The starting design is a 64-residue minibinder that lays a three-stranded sheet against helices and loops of its target, a VapC family toxin from a type II toxin-antitoxin system of an Actinomycetes bacterium. Every structure here is computed, and each substitution's effect is judged from the modelled interface rather than measured.

Target sequence: MTFLDAYGLIALVVDGPAADEVQALLRSGDGRVVTVNLAEAVDVATRVHGASGKDLRSVIEPLLLSRSLVSVVSDEQQAWVAGELRAQHYDRRAQALSLADCFLIAHALADGAAIATADPAVAHVARVENVDLVPLPDSAGRRP

Starting binder: MDYEIKILGIDLWEMGDGTKFFFVKINVKYPDGTTRRLYRFVPADDLNASEEEILRRVKEQFAS

A model of the two together, with the target as the first chain:
């Protein structure tokens, strides 16, 4: 079981550097996404990459309907954990860890799941919290 | 809107529920001249569908 952040989802939509590795993960049936990270993917793909909501839906919706990707909804317990993670680990200069990423880590902890990410802040906190990591490549081929 | 769409690659993808899709990598040229690489899923009802047929179905998705 592996949780994707917004970056991994966007790679499928706009053929980002991690597209092939995210495809392989999803073909295995192990892919999960927290709904807040899906929302972040919609926002970033639209606002930063100029993709339409239809571009996202045309890829993501078939995966969800077929259960090749499984979405997860957060509850109150996850909100407490996510908030505590950010309070403990956030540093605007060293680790600009978003709240959405804290939900990602909270779900991975609760389920004993891995995280697939290219974000150094997410990767660092995952390692500190003993969450298994699937390092994804950034635009320069670097992995966290 | 008039798009120019070219297929860059086609791969067969079996979904978690056993349904099969063509996973199609495309290049889209927009009327303003910008280009974007994207993916689309096209149901693989006929595994022997031609590239021309797959492209036609991709174009229908963009038009809708």
């Amino acid at each position: 079981m592996t949780f994707l952040d917004a970056y991994g989802l966007i790679a499928l939509v706009v053929d980002g550097p991690a597209a092939d590795e995210v495809q392989a993960l999803l073909r295995s049936g192990d892919g999960r996404v927290v709904t807040v990270n899906l929302a972040e993917a919609v926002d970033v793909a639209t606002r930063v990459h100029g993709a339409s909501g239809k571009d996202l839906r045309s890829v993501i919706e078939p995966l969800l309907l077929s259960r090749s990707l499984v979405s997860v909804v957060s509850d109150e317990q996850q909100a407490w954990v996510a908030g505590e993670l950010r309070a403990q680990h956030y540093d605007r200069r060293a680790q600009a860890l978003s709240l959405a990423d804290c939900f990602l880590i909270a779900h991975a902890l609760a389920d004993g799941a891995a995280i697939a990410t290219a974000d150094p802040a997410v990767a660092h906190v995952a390692r500190v919290e003993n969450v298994d990591l699937v390092p994804l490549p950034d635009s320069a081929g670097r992995r966290p | 809107m008039d798009y120019e769409i070219k297929i860059l690659g086609i791969d067969l993808w079996e979904m978690g529920d056993g349904t099969k899709f063509f996973f199609v990598k495309i290049n889209v040229k927009y009327p303003d001249g910008t280009t974007r690489r994207l993916y689309r899923f096209v149901p693989a009802d006929d595994l022997n569908a031609s590239e021309e047929e797959i492209l036609r179905r991709v174009k229908e998705q963009f038009a809708s």

The binder's W13, M15 and F41 cover a largely nonpolar patch that includes target L26, V59, P62 and L63. Salt bridges join binder D11 to target R27, binder K25 and R37 to target D15, and binder R40 to target D55. All substitutions are in the binder. Each candidate is made from, and compared with, the parent sequence, meaning the best design so far.

Binder W13, on the first strand, rests against target Q23, L26, R27 and L63. What does W13F do?

Prediction: The ranking hardly moves, and W13 stays. Phenylalanine reaches the same residues, so a smaller aromatic ring appears sufficient, although binder D11 loses its salt bridge and binder Y39 its hydrogen bond to target Q23.

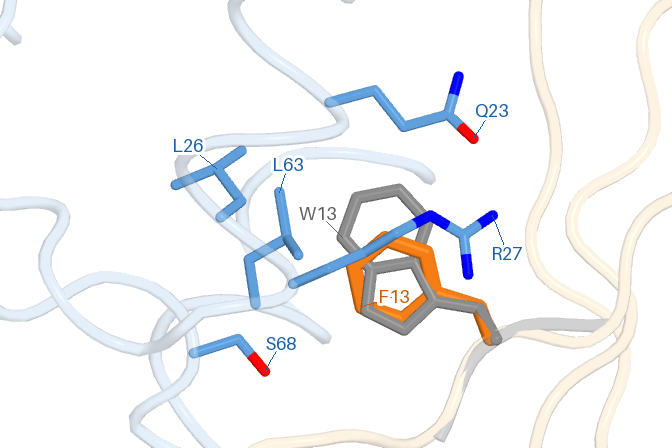
W13F beside target Q23, L26, R27 and L63, with the old side chain gray, the new one orange and target residues blue. Here and below, any dashes link polar atoms that lie close in one sampled model; some don't hold up in repeat predictions, and the text doesn't count them.

On the second strand, binder F23 touches target L12 and Q23. How does F23I compare?

Prediction: This candidate ranks far worse and is dropped. It has no reliable placement on the target, so contacts cannot explain the result. Isoleucine is still hydrophobic, but its branch next to the backbone may fit poorly here.

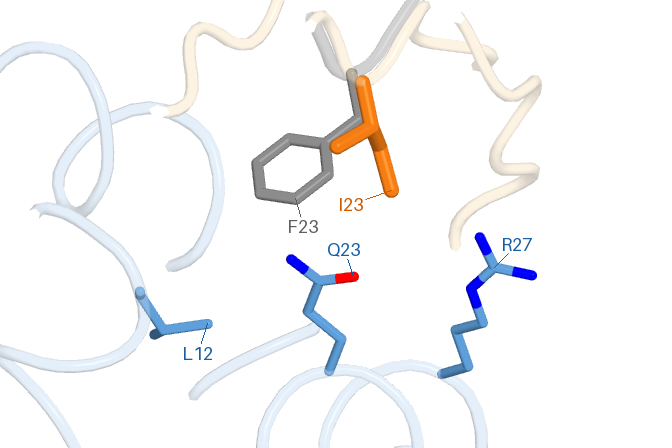
F23I with target L12, Q23 and R27.

Binder M15 lies against target P62, L63 and S66, and the backbone of neighbouring G16 hydrogen-bonds to target S68. What follows from M15V with G16Q?

Prediction: The pair is predicted to impair binding severely and is discarded. V15 keeps only target S66, Q16 makes no lasting contact, and binder D17 lets go of target S66. Shorter reach or a loop disturbed by losing glycine could be responsible.

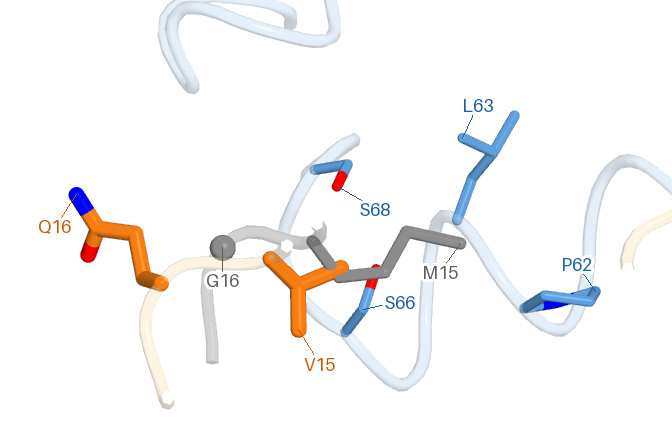
M15V and G16Q near target P62, L63, S66 and S68.

Binder K25 leans on target D15 and forms a salt bridge with it. What is the effect of K25Q?

Prediction: It ranks worse, so lysine remains. Glutamine hydrogen-bonds to target D15, but a neutral amide probably compensates the carboxylate less well than a positive charge does. Binder S64 also loses a hydrogen bond to target K54.

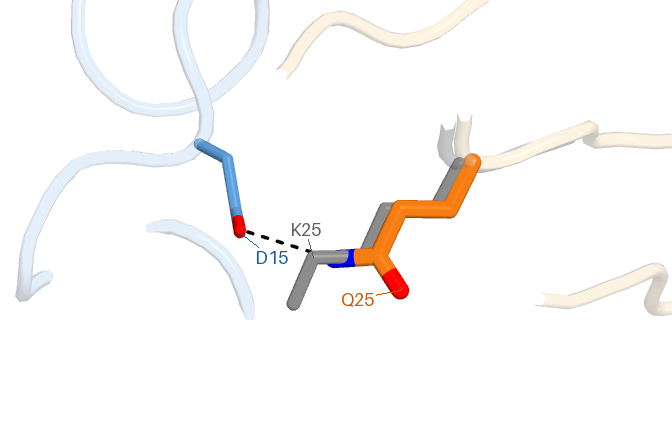
K25Q next to target D15.

Binder R37, on the third strand, also pairs its charge with target D15. How does R37N fare?

Prediction: Modelled binding is essentially unchanged, and the parent sequence stands. Asparagine both hydrogen-bonds to target D15 and sits against it. With binder K25 still supplying a positive charge, a neutral polar partner may be enough at this position.

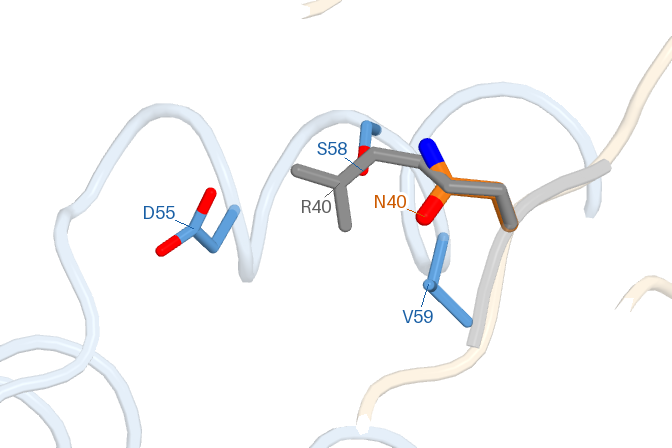
R37N next to target D15.

Binder R40, further along that strand, forms a salt bridge with target D55 and lies along target S58. What happens with R40N?

Prediction: The candidate ranks far worse and is set aside. Asparagine only grazes target S58 and V59, and binder L38 loses contact with target D55. A backbone hydrogen bond appears between binder Y39 and target V13, but it apparently cannot replace arginine's reach and charge.

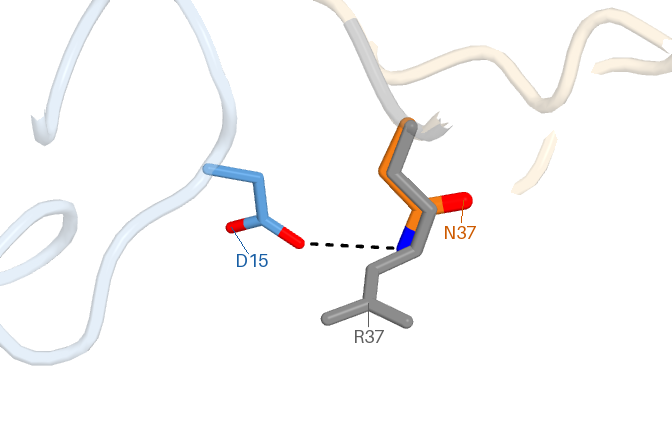
R40N with target D55, S58 and V59.

M15A trims the binder side chain that spans target P62, L63 and S66 to a methyl group. Where does it rank?

Prediction: Worse than the parent sequence, which is retained. Alanine just brushes target S66 and S68, and the adjoining binder loop loses its backbone hydrogen bonds to both. Binder W13 and F21 gain contacts with target S68 and P62 respectively, yet methionine's length seems to matter for covering the patch and seating the loop.

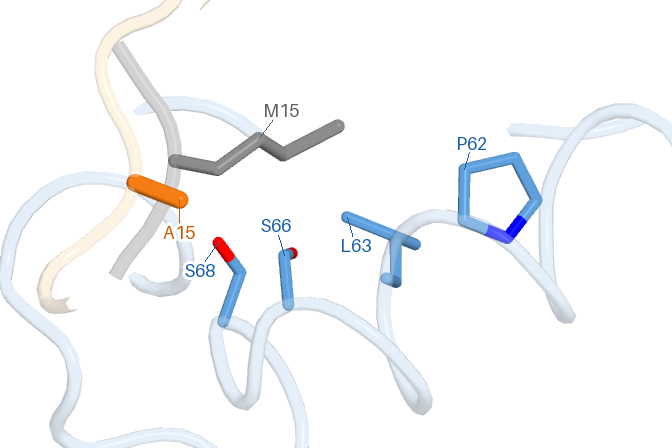
M15A near target P62, L63, S66 and S68.

What if F23L replaces the binder ring that meets target L12 and Q23?

Prediction: The two sequences rank about level, and phenylalanine stays. Leucine holds on to target Q23 but not L12. An aromatic ring therefore looks dispensable, and the contrast with isoleucine suggests that shape matters more than hydrophobicity alone.

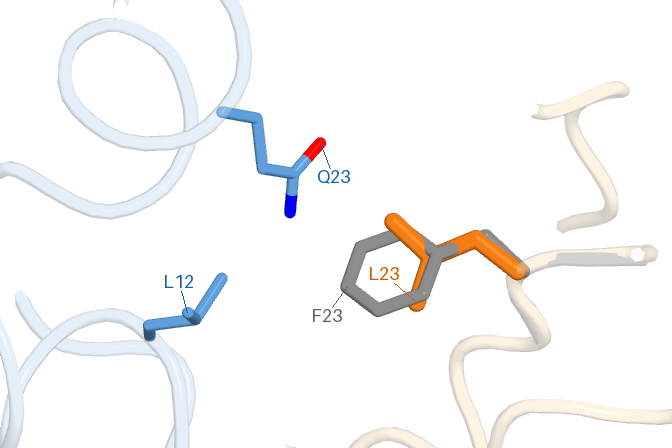
F23L with target L12 and Q23.

Binder F41 sits on target V59, P62 and L63, while the backbone of Q61, in the binder's helix, hydrogen-bonds to target K54. What do F41M and Q61H do together?

Prediction: A large loss of binding is predicted, and neither is kept. The model finds no dependable arrangement for the complex. Removing a ring from the nonpolar patch is a plausible cause, but its effect cannot be separated from that of Q61H.

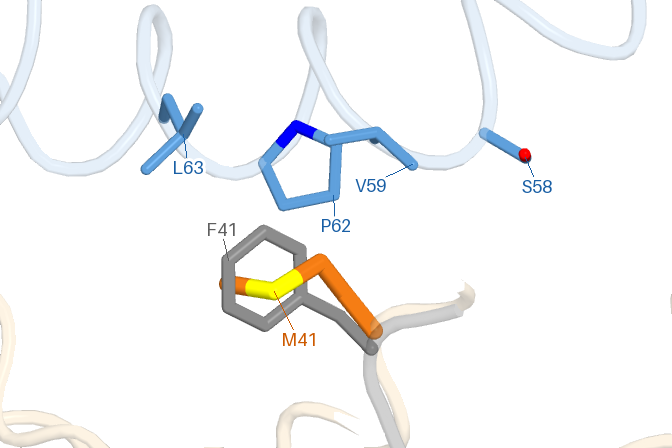
F41M with target S58, V59, P62 and L63.

Binder F62, also in the helix, makes only glancing contact with target K54 and D55. How does F62W compare?

Prediction: It ranks better and becomes the parent sequence. The W62 backbone hydrogen-bonds to target K54, while binder S64 gives up a hydrogen bond to that residue. Binder R37 replaces K25 in packing against target D15. Since the new bond uses the backbone, the larger ring may act indirectly by adjusting how the helix end sits.

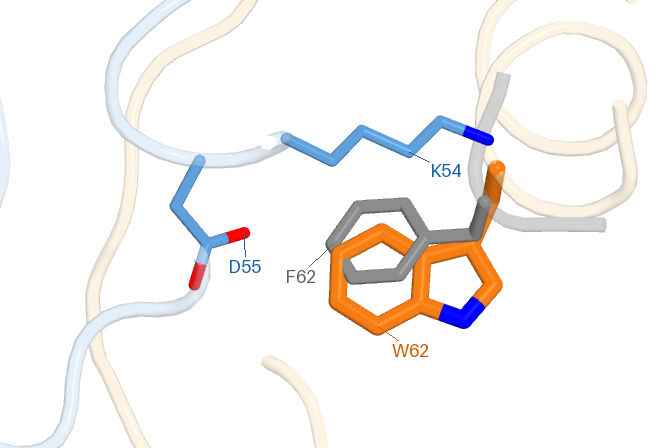
F62W beside target K54 and D55.

Binder G16 hydrogen-bonds through its backbone to target S68, and binder R36 bonds to the backbone of target H49. What comes of G16K with R36M?

Prediction: The pair is predicted to improve binding, and both join W62 in the parent sequence. K16 keeps the bond to target S68 and lies against target R67, while M36 settles on target G50. Added packing may outweigh both the like charge of nearby target R32 and the lost backbone bond between binder D17 and target S66. Neither substitution can be credited alone.

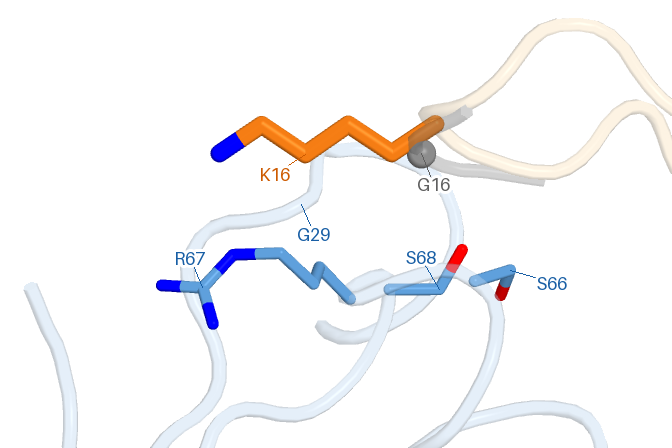
G16K near target G29, S66, R67 and S68.

In this parent sequence, binder F23 rests on target Q23. What does adding a hydroxyl through F23Y do?

Prediction: It makes no appreciable difference to the ranking and is not adopted. Tyrosine keeps that contact and hydrogen-bonds to the backbone of target L12. Binder R37 and Y39 gain backbone bonds to target D15 and V13, but binder L38 leaves target D55, so gains and losses may cancel.

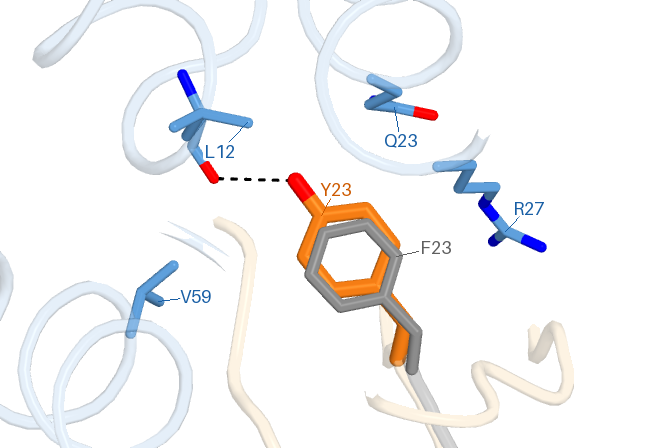
F23Y with target L12, Q23, R27 and V59.

Binder R40 still engages target D55 and S58. How does R40N fare with K16, M36 and W62 in place?

Prediction: Once more it ranks far worse, and arginine stays. This time there is no trustworthy bound structure to inspect. The same result in two backgrounds suggests that arginine supplies something important that asparagine cannot.

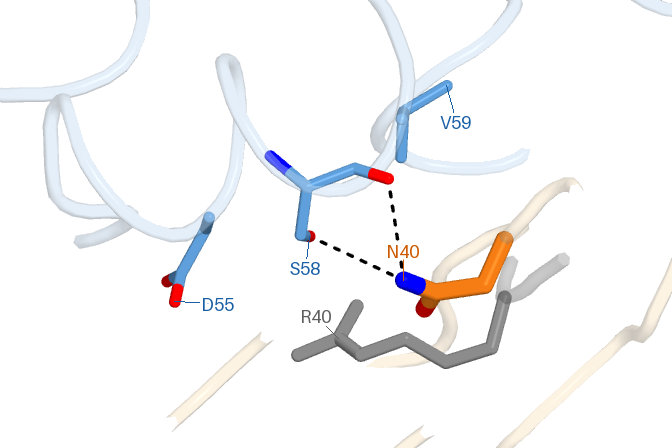
R40N beside target D55, S58 and V59.

Binder Y39 lies on target D15 and hydrogen-bonds to it and to target Q23, which binder F23 also touches. What is expected from F23K with Y39N?

Prediction: Binding is expected to be much weaker, so both are rejected. K23 contacts and hydrogen-bonds to target Q23, and N39 bonds to the backbone of target L12 and V13. However, binder Q61 and W62 lose their bonds to target K54. A charge in a partly nonpolar site or the loss of tyrosine's packing might be the cost.

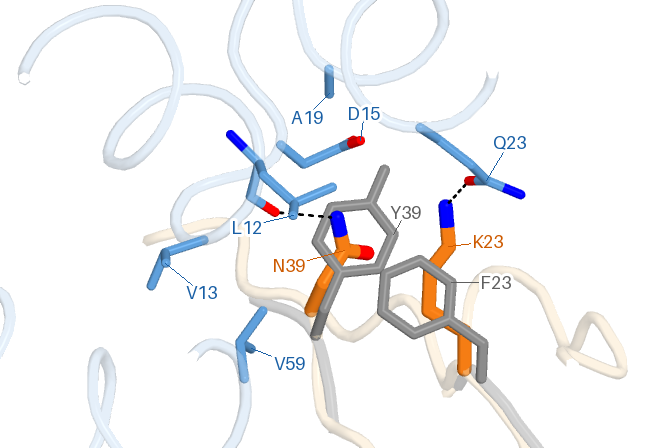
Y39N and F23K among target L12, V13, D15 and Q23.

F23V alters the binder residue touching target Q23, and R40K alters the one engaging target D55 and S58. How does the combination rank?

Prediction: Far worse, leaving the parent sequence unchanged. Valine scarcely reaches target Q23, and lysine keeps the salt bridge to target D55 without covering S58. Binder M15 and L38 lose packing too. Valine branches as isoleucine does and may share its difficulty, so this pair does not show whether lysine alone could serve at position 40.

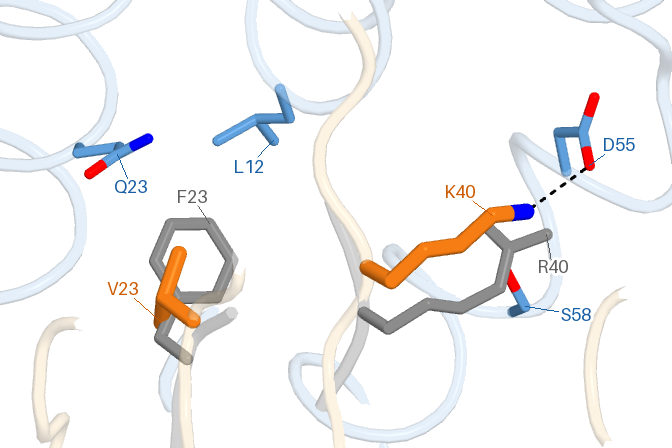
R40K and F23V with target L12, Q23, D55 and S58.

Binder L38 now contacts target V14 and D55, with binder F23 still on target Q23. What results from F23M with L38I?

Prediction: The substitutions are predicted to impair binding greatly and are not carried forward. The binder's placement is too uncertain to assign contacts or single out either change. Even exchanges among hydrophobic residues can be costly in the model.

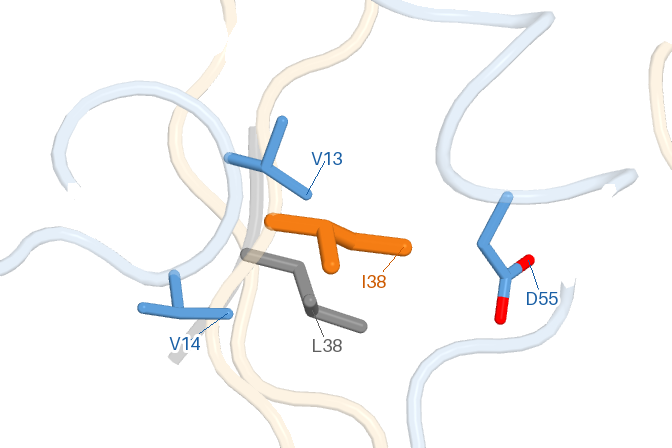
L38I near target V13, V14 and D55.

Binder Y39 retains its hydrogen bonds to target D15 and Q23 and its packing against D15. What does Y39T do?

Prediction: This candidate ranks better and is kept. Threonine hydrogen-bonds to the backbone of target L12 and V13, pairs its own backbone with V13, and nestles against target V13 and D15. Binder F23 regains target L12, binder K25 adds a salt bridge to target D20, and binder K16 bonds to the backbone of target G29. A small residue suited to strands probably lets the sheet edge fit closely. Asparagine makes similar backbone bonds in a much poorer candidate, but it lacks this packing and is accompanied by F23K.

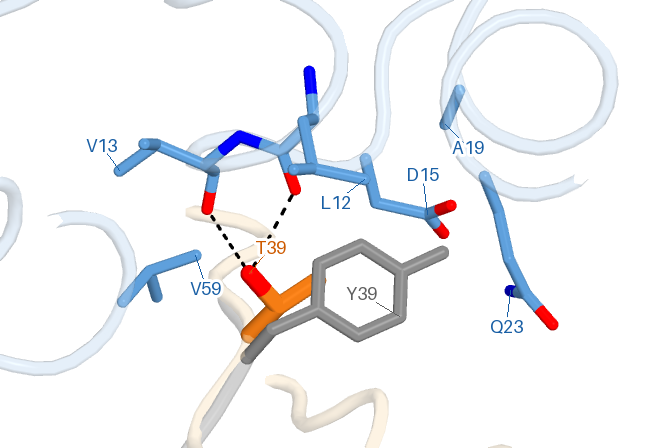
Y39T among target L12, V13, D15 and Q23.

The best design overall carries G16K, R36M, Y39T and F62W. It ranks far better than the starting design, and its interface is predicted with confidence.

Final binder: MDYEIKILGIDLWEMKDGTKFFFVKINVKYPDGTTMRLTRFVPADDLNASEEEILRRVKEQWAS

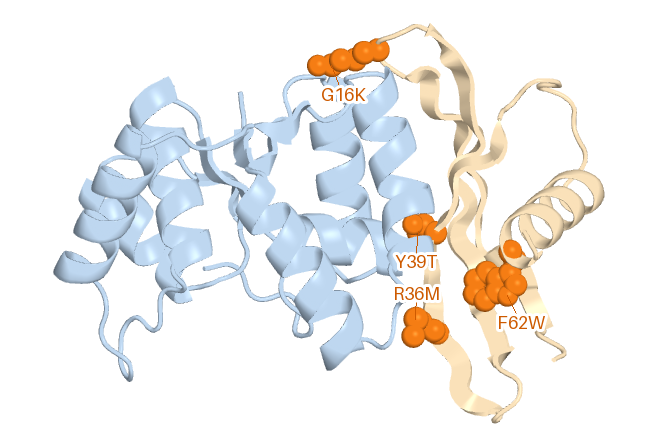
The final complex, with the target pale blue, the binder pale orange and side chains that differ from the start shown as orange spheres.

Against this target, the predictions favor large nonpolar side chains over the patch around target P62 and L63: an aromatic at binder position 13, the long methionine at 15 and, on less direct evidence, phenylalanine at 41. They favor arginine at 40 facing target D55 and lysine at 25 facing target D15 and D20, whereas binder position 37 also accepts neutral asparagine. Binder position 23 takes phenylalanine, leucine or tyrosine, and position 39 does best with threonine, which combines close packing with hydrogen bonds to the target's backbone. Around the edges, the binder benefits from tryptophan at 62 and from lysine at 16 together with methionine at 36.

The predictions argue against short side chains at binder position 15, neutral amides at 25 or 40, and isoleucine at 23. Valine, lysine and methionine at 23 are suspect too, though each appears only alongside another substitution. Extra hydrogen bonds do not by themselves ensure a better ranking, so each is best weighed against the packing and salt bridges lost elsewhere.